Student: The target is a ubiquitin-like domain-containing protein from Mesangiospermae, possibly just one domain of it: MIEVVLNDRLGKKVRVKCNDDDTIGDLKKLVAAQTGTRADKIRIQKWYTIYKDHITLKDYEIHDGMGLELYYN

The starting nanobody, numbered sequentially like the target, is: AVQLQASGGGFVQPGGSLRLSCAASGFTFRKLYSGWFRQAPGKEREFVSSISGGGGFTNYADSVKGRFTISRDNSKNTVYLQMNSLRAEDTATYYCAKLVENYYGDDEAYWGQGTQVTVSS

All structures and binding outcomes here are computed predictions, not measurements.

The first step is F57→M in the binder's CDR2, where phenylalanine rests against target Y60. Would that swap be an upgrade?

Tutor: Yes, a predicted upgrade, and it becomes the template, the best design so far. Methionine keeps target Y60 and also reaches I55 and D59, probably because a flexible chain follows this surface better than a rigid ring.

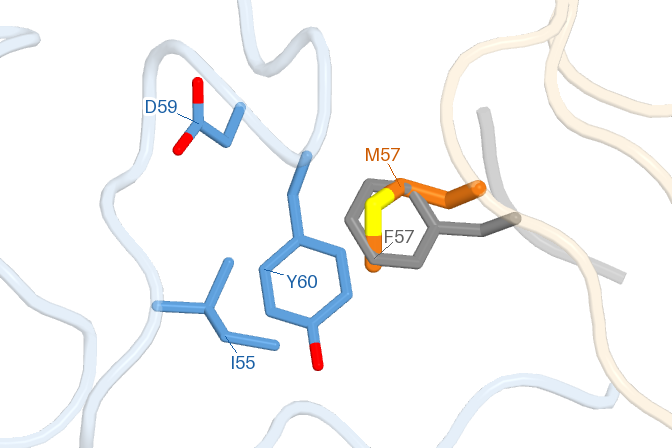
F57→M beside target I55, D59 and Y60, with the old side chain gray, the new orange and target residues blue. Throughout, dashed lines are the polar contacts of just the one model drawn; the text follows the consensus of the predictions, so the two can differ.

Student: R30 in CDR1 lies against target H63. Is R30→T better, worse or the same?

Tutor: Far worse in the prediction. Threonine makes no steady contact, and the binder shifts, losing hydrogen bonds to target Y51 and E61 while CDR3 picks up target N7, K13 and K46. Arginine's reach may help hold the pose.

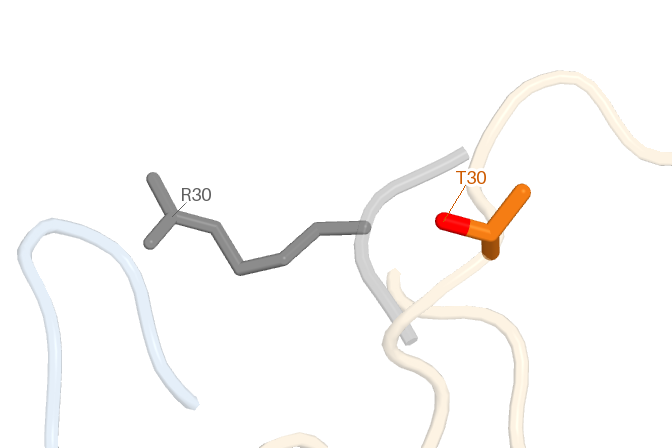
R30→T, with the old binder laid onto the new pose.

Student: G56 in CDR2 bonds to target E61 through its backbone, while A109 in CDR3 has no steady partner. G56→S/A109→E would impair recognition. True?

Tutor: Not true; predicted recognition improves, and both swaps join the template. S56 keeps the backbone bond, nestles against target E61 and adds hydrogen bonds to it and to D59's backbone. E109 touches and hydrogen-bonds to target W47. Either swap could supply the gain.

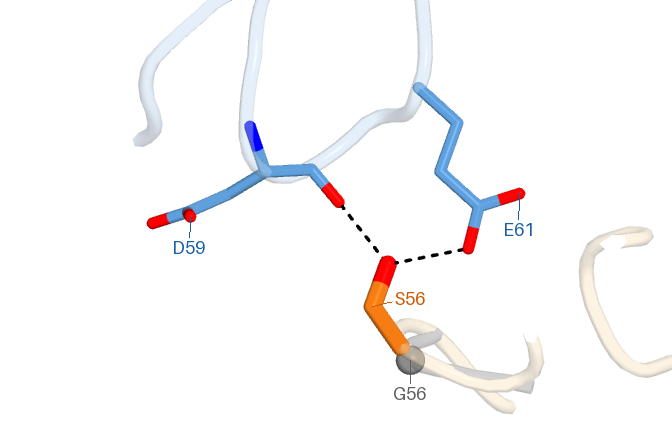
G56→S with target D59 and E61.

Student: G35 in CDR1 grazes target W47, and D107 in CDR3 forms a salt bridge with target K46. Does G35→A/D107→L make a stronger binder or a weaker one?

Tutor: A much weaker one, as modelled, with no reliable pose to read contacts from. Leucine cannot form the salt bridge, and alanine might crowd target W47, but their effects can't be separated.

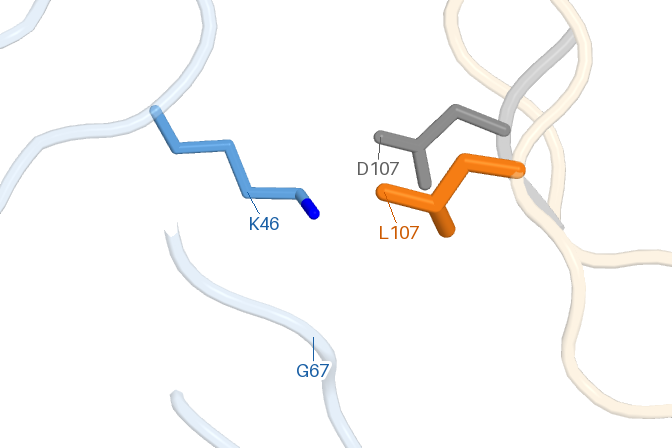
D107→L with target K46 and G67.

Student: In CDR2, S50 brushes target T49 and S52 hydrogen-bonds to target E61. Does S50→I/S52→D reduce binding?

Tutor: Yes, predicted binding falls sharply. I50 meets target W47 and Y48, but D52 puts a negative charge beside target E61, and binder G55 and S56 lose their backbone bonds to that glutamate. Repulsion is plausible, though isoleucine may contribute.

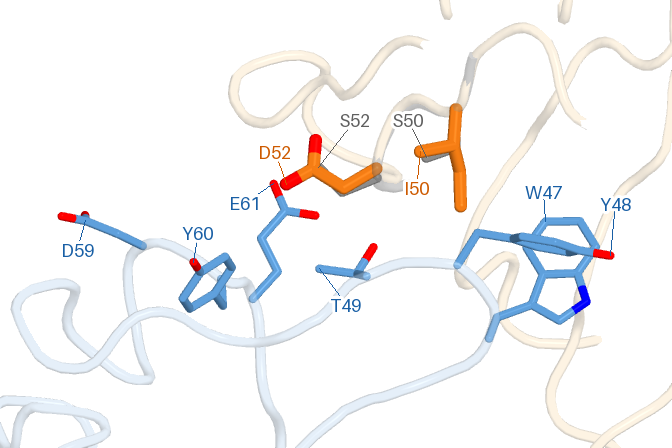
S50→I/S52→D with target W47, Y48, T49, D59, Y60 and E61.

Student: Y33 in CDR1 sits against target K46, W47 and T49 and hydrogen-bonds to Y51. Should I expect Y33→M to leave binding intact, or change it?

Tutor: Expect a large change for the worse. Methionine keeps target K46 and W47 but loses T49 and Y51, and new contacts by binder Y104 don't compensate. The ring and its hydroxyl probably fit this spot together.

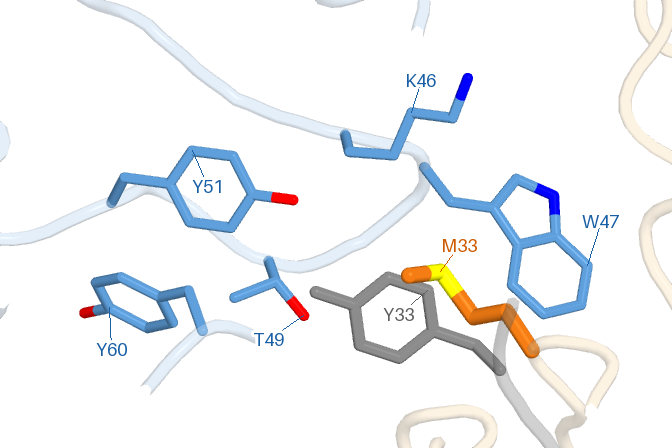
Y33→M with target K46, W47, T49, Y51 and Y60.

Student: Suppose that same tyrosine changes along with CDR2's G53, whose backbone bonds to target E61. Is Y33→R/G53→R an upgrade?

Tutor: No, a steep predicted downgrade. R53 keeps the backbone bond and adds a hydrogen bond to target H63, but R33 loses target T49 and Y51, and nearby CDR2 bonds break. Losing tyrosine may be enough to explain it; R53's own effect is unknown.

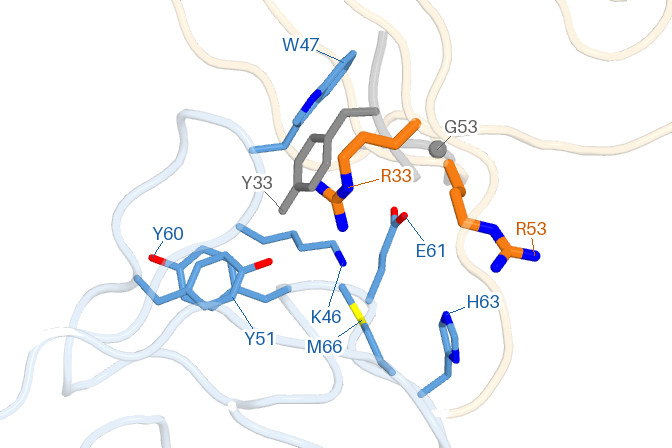
Y33→R/G53→R with target K46, W47, Y51, E61 and H63.

Student: L99 in CDR3 leans on target W47. How does L99→G compare with the template?

Tutor: It is predicted to be far worse, and no dependable pose emerges. Glycine probably removes hydrophobic cover from the tryptophan and loosens the loop.

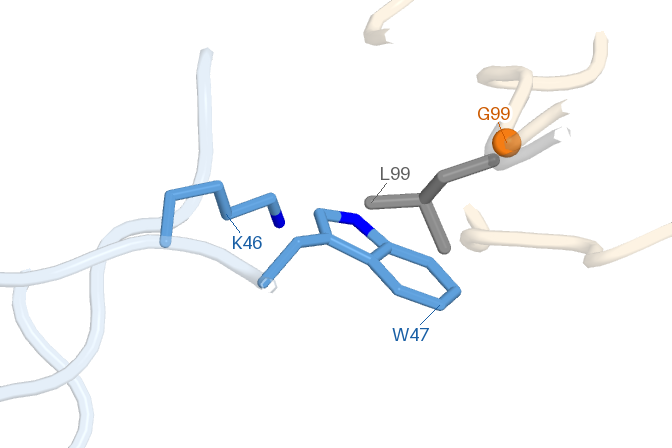
L99→G with target K46 and W47.

Student: Back to binder S52 and its hydrogen bond to target E61. Is it true that S52→T would impair recognition?

Tutor: No, modelled recognition improves, so T52 enters the template. Threonine keeps the bond and also presses against target E61. Its extra methyl seems to tighten the fit without sacrificing the hydroxyl.

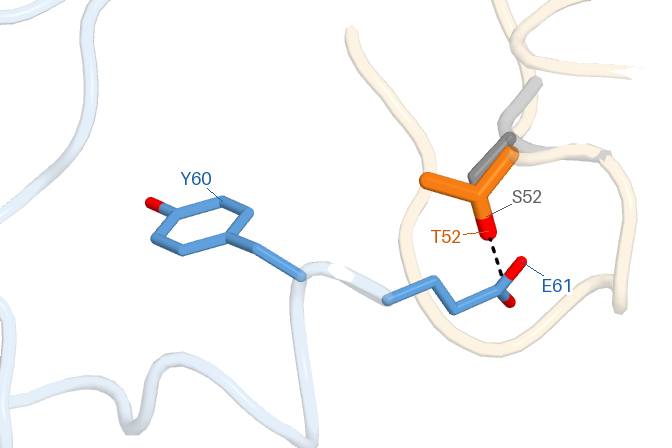
S52→T with target Y60 and E61.

Student: Binder S56 bonds to target D59 and E61, and CDR3's E101 to target H63. Which describes S56→N/E101→S, stronger or weaker?

Tutor: Much weaker, by prediction. N56 keeps serine's contacts, while S101 turns to target K46, M66 and G67, and binder R30 also loses its hydrogen bond to target H63. That suggests position 101, though neither swap is tested alone.

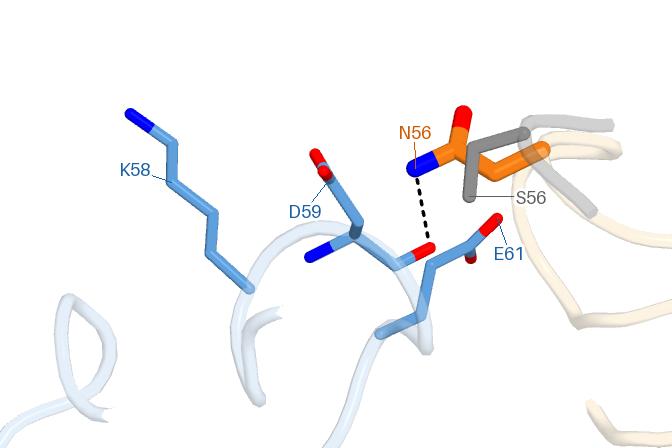
S56→N with target K58, D59 and E61.

Student: Does S56→K, replacing that same partner of target D59 and E61, reduce binding?

Tutor: No, predicted binding holds, and the template keeps serine. Lysine lies along both residues and retains the backbone bond to target E61. That contact may offset the loss of serine's side-chain bonds and binder G53's backbone bond.

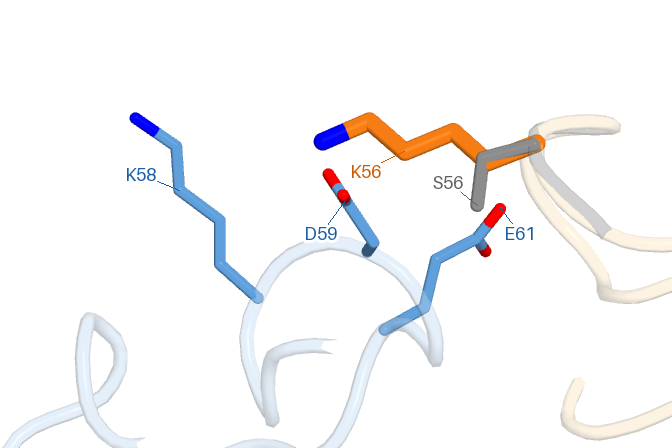
S56→K with target K58, D59 and E61.

Student: And would S56→R, at the same spot, leave binding intact?

Tutor: Intact, as computed, so serine stays. Arginine keeps the backbone bond to target E61, forms a salt bridge with D59 and bonds to K58's backbone. The cost of ordering a long side chain may cancel those gains.

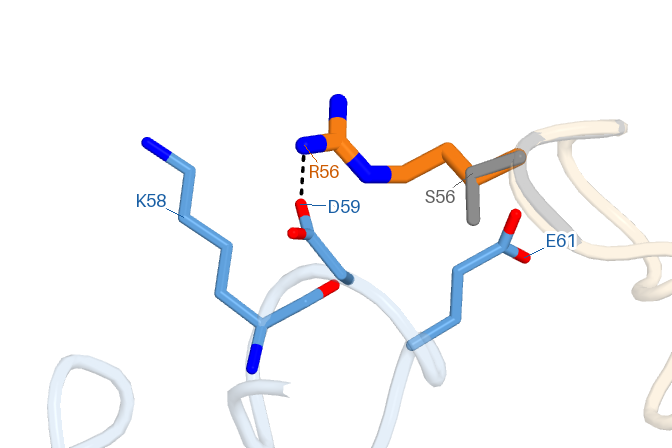
S56→R with target K58, D59 and E61.

Student: Suppose the binder's leucine against target W47 is swapped by L99→P. An upgrade?

Tutor: No, a large predicted downgrade. Proline still touches target W47, so contacts alone don't explain it. Its ring may distort CDR3 or cover the tryptophan less fully.

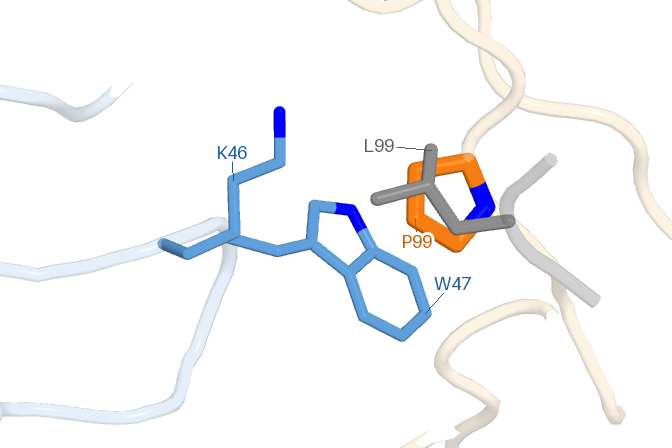
L99→P with target K46 and W47.

Student: Its CDR3 neighbour K98 only skims target W47. Is K98→S better, worse or the same?

Tutor: About the same in the prediction, leaving the template unchanged. Serine's contact is just as faint, so lysine's charge and length seem to add little.

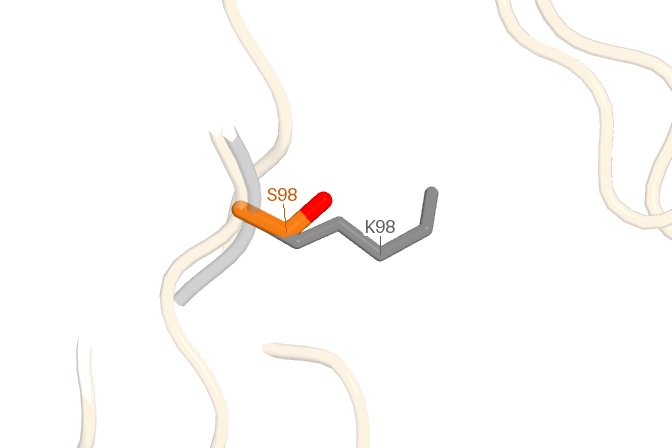
K98→S in the binder's CDR3.

Student: N59 in CDR2 hydrogen-bonds to the backbone of target Y48. N59→Y would impair recognition. True?

Tutor: True, predicted recognition suffers. Tyrosine loses that bond and scarcely reaches target T49. Its ring presumably can't position a donor where the compact amide does.

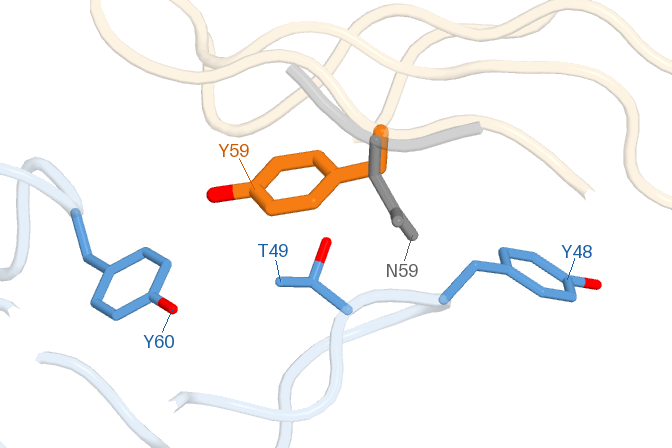
N59→Y with target Y48, T49 and Y60.

Student: Y33→T replaces the tyrosine that contacts target K46, W47, T49 and Y51. A stronger binder or a weaker one?

Tutor: A far weaker one is predicted. Threonine keeps only target W47, and binder R30 lets go of target H63, while CDR3 gains contacts elsewhere. A hydroxyl on so short a side chain apparently can't reach target Y51.

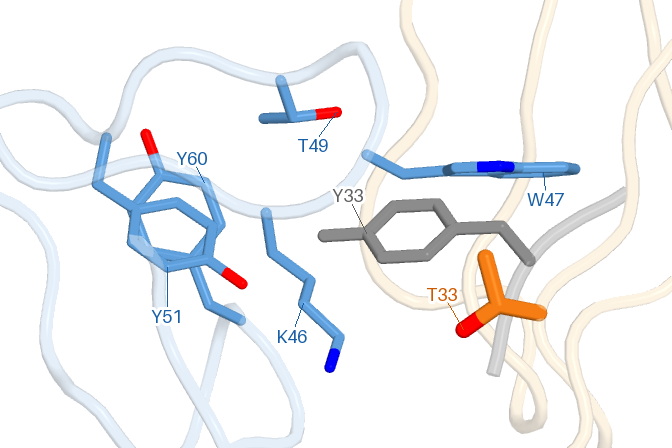
Y33→T with target K46, W47, T49, Y51 and Y60.

Student: Does S56→H, removing the serine bonded to target D59 and E61, reduce binding?

Tutor: No, modelled binding holds, and serine remains. Histidine loses target D59 but keeps the E61 contacts. Every residue tried here preserves the backbone bond, which may explain the tolerance.

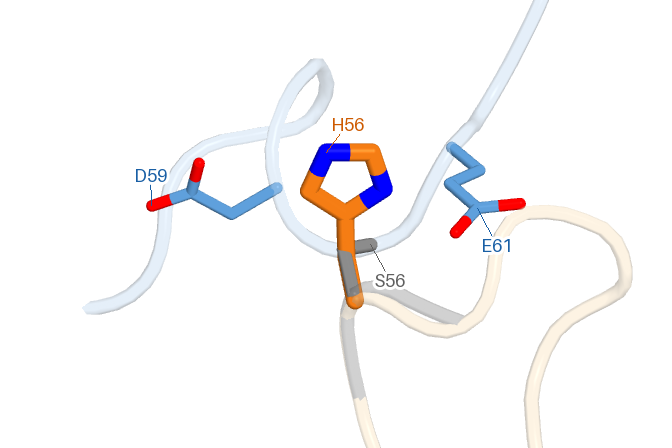
S56→H with target D59 and E61.

Student: Binder D107 pairs with the charge of target K46. Should I expect D107→Q to change binding?

Tutor: Expect a change for the worse. Glutamine touches and hydrogen-bonds to target K46 and bonds to G67's backbone, while binder L32 and L99 gain contacts. These neutral interactions apparently don't replace the salt bridge.

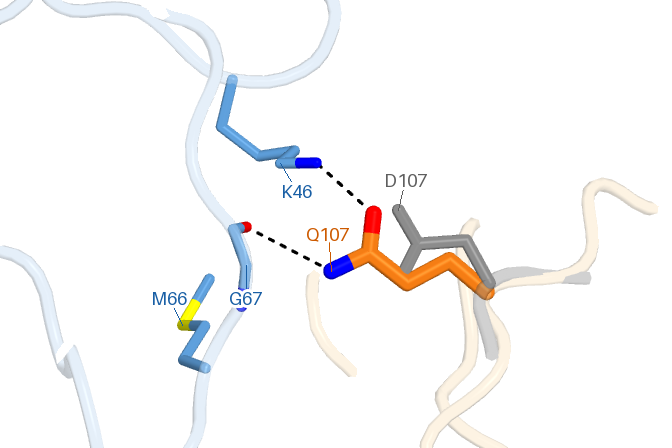
D107→Q with target K46, M66 and G67.

Student: Which design comes out best overall?

Tutor: The one carrying S52→T/G56→S/F57→M/A109→E, predicted to bind far better than the start, with a confidently modelled interface: AVQLQASGGGFVQPGGSLRLSCAASGFTFRKLYSGWFRQAPGKEREFVSSITGGGSMTNYADSVKGRFTISRDNSKNTVYLQMNSLRAEDTATYYCAKLVENYYGDDEEYWGQGTQVTVSS

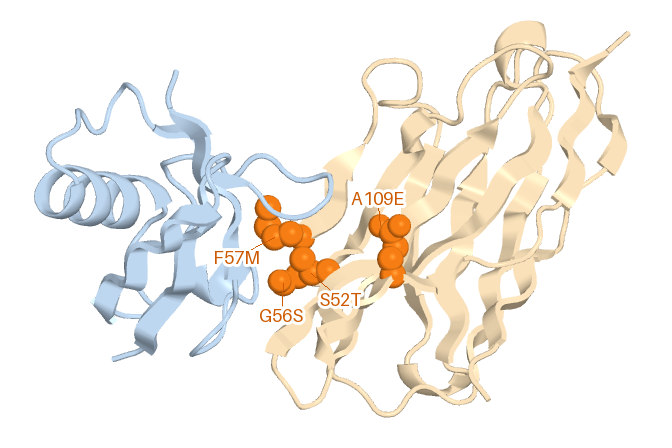
The whole final complex, with the target pale blue, the binder pale orange and side chains that differ from the start as orange spheres.

Student: So what does this target want from a binder?

Tutor: Around target W47 and Y48, the predictions favor hydrophobic cover. Binder Y33 and L99 do poorly in every replacement tried, while F37, F47 and A97 contribute contacts but are untested. Binder N59 adds a compact amide for the target's backbone.

At target E61, they favor CDR2 backbone bonds and a small hydroxyl side chain at binder position 52, preferably threonine, with flexible M57 nearby. Position 56 accepts serine, lysine, arginine or histidine, and S56 and E109 share credit as a pair. They also favor an acid at binder 107 facing target K46, and keeping R30 and probably E101 beside target H63.

They argue against glycine or proline at binder 99, a bulky ring at 59 and, less certainly, negative charge next to target E61. Extra contacts elsewhere don't make up for losing one of these anchors.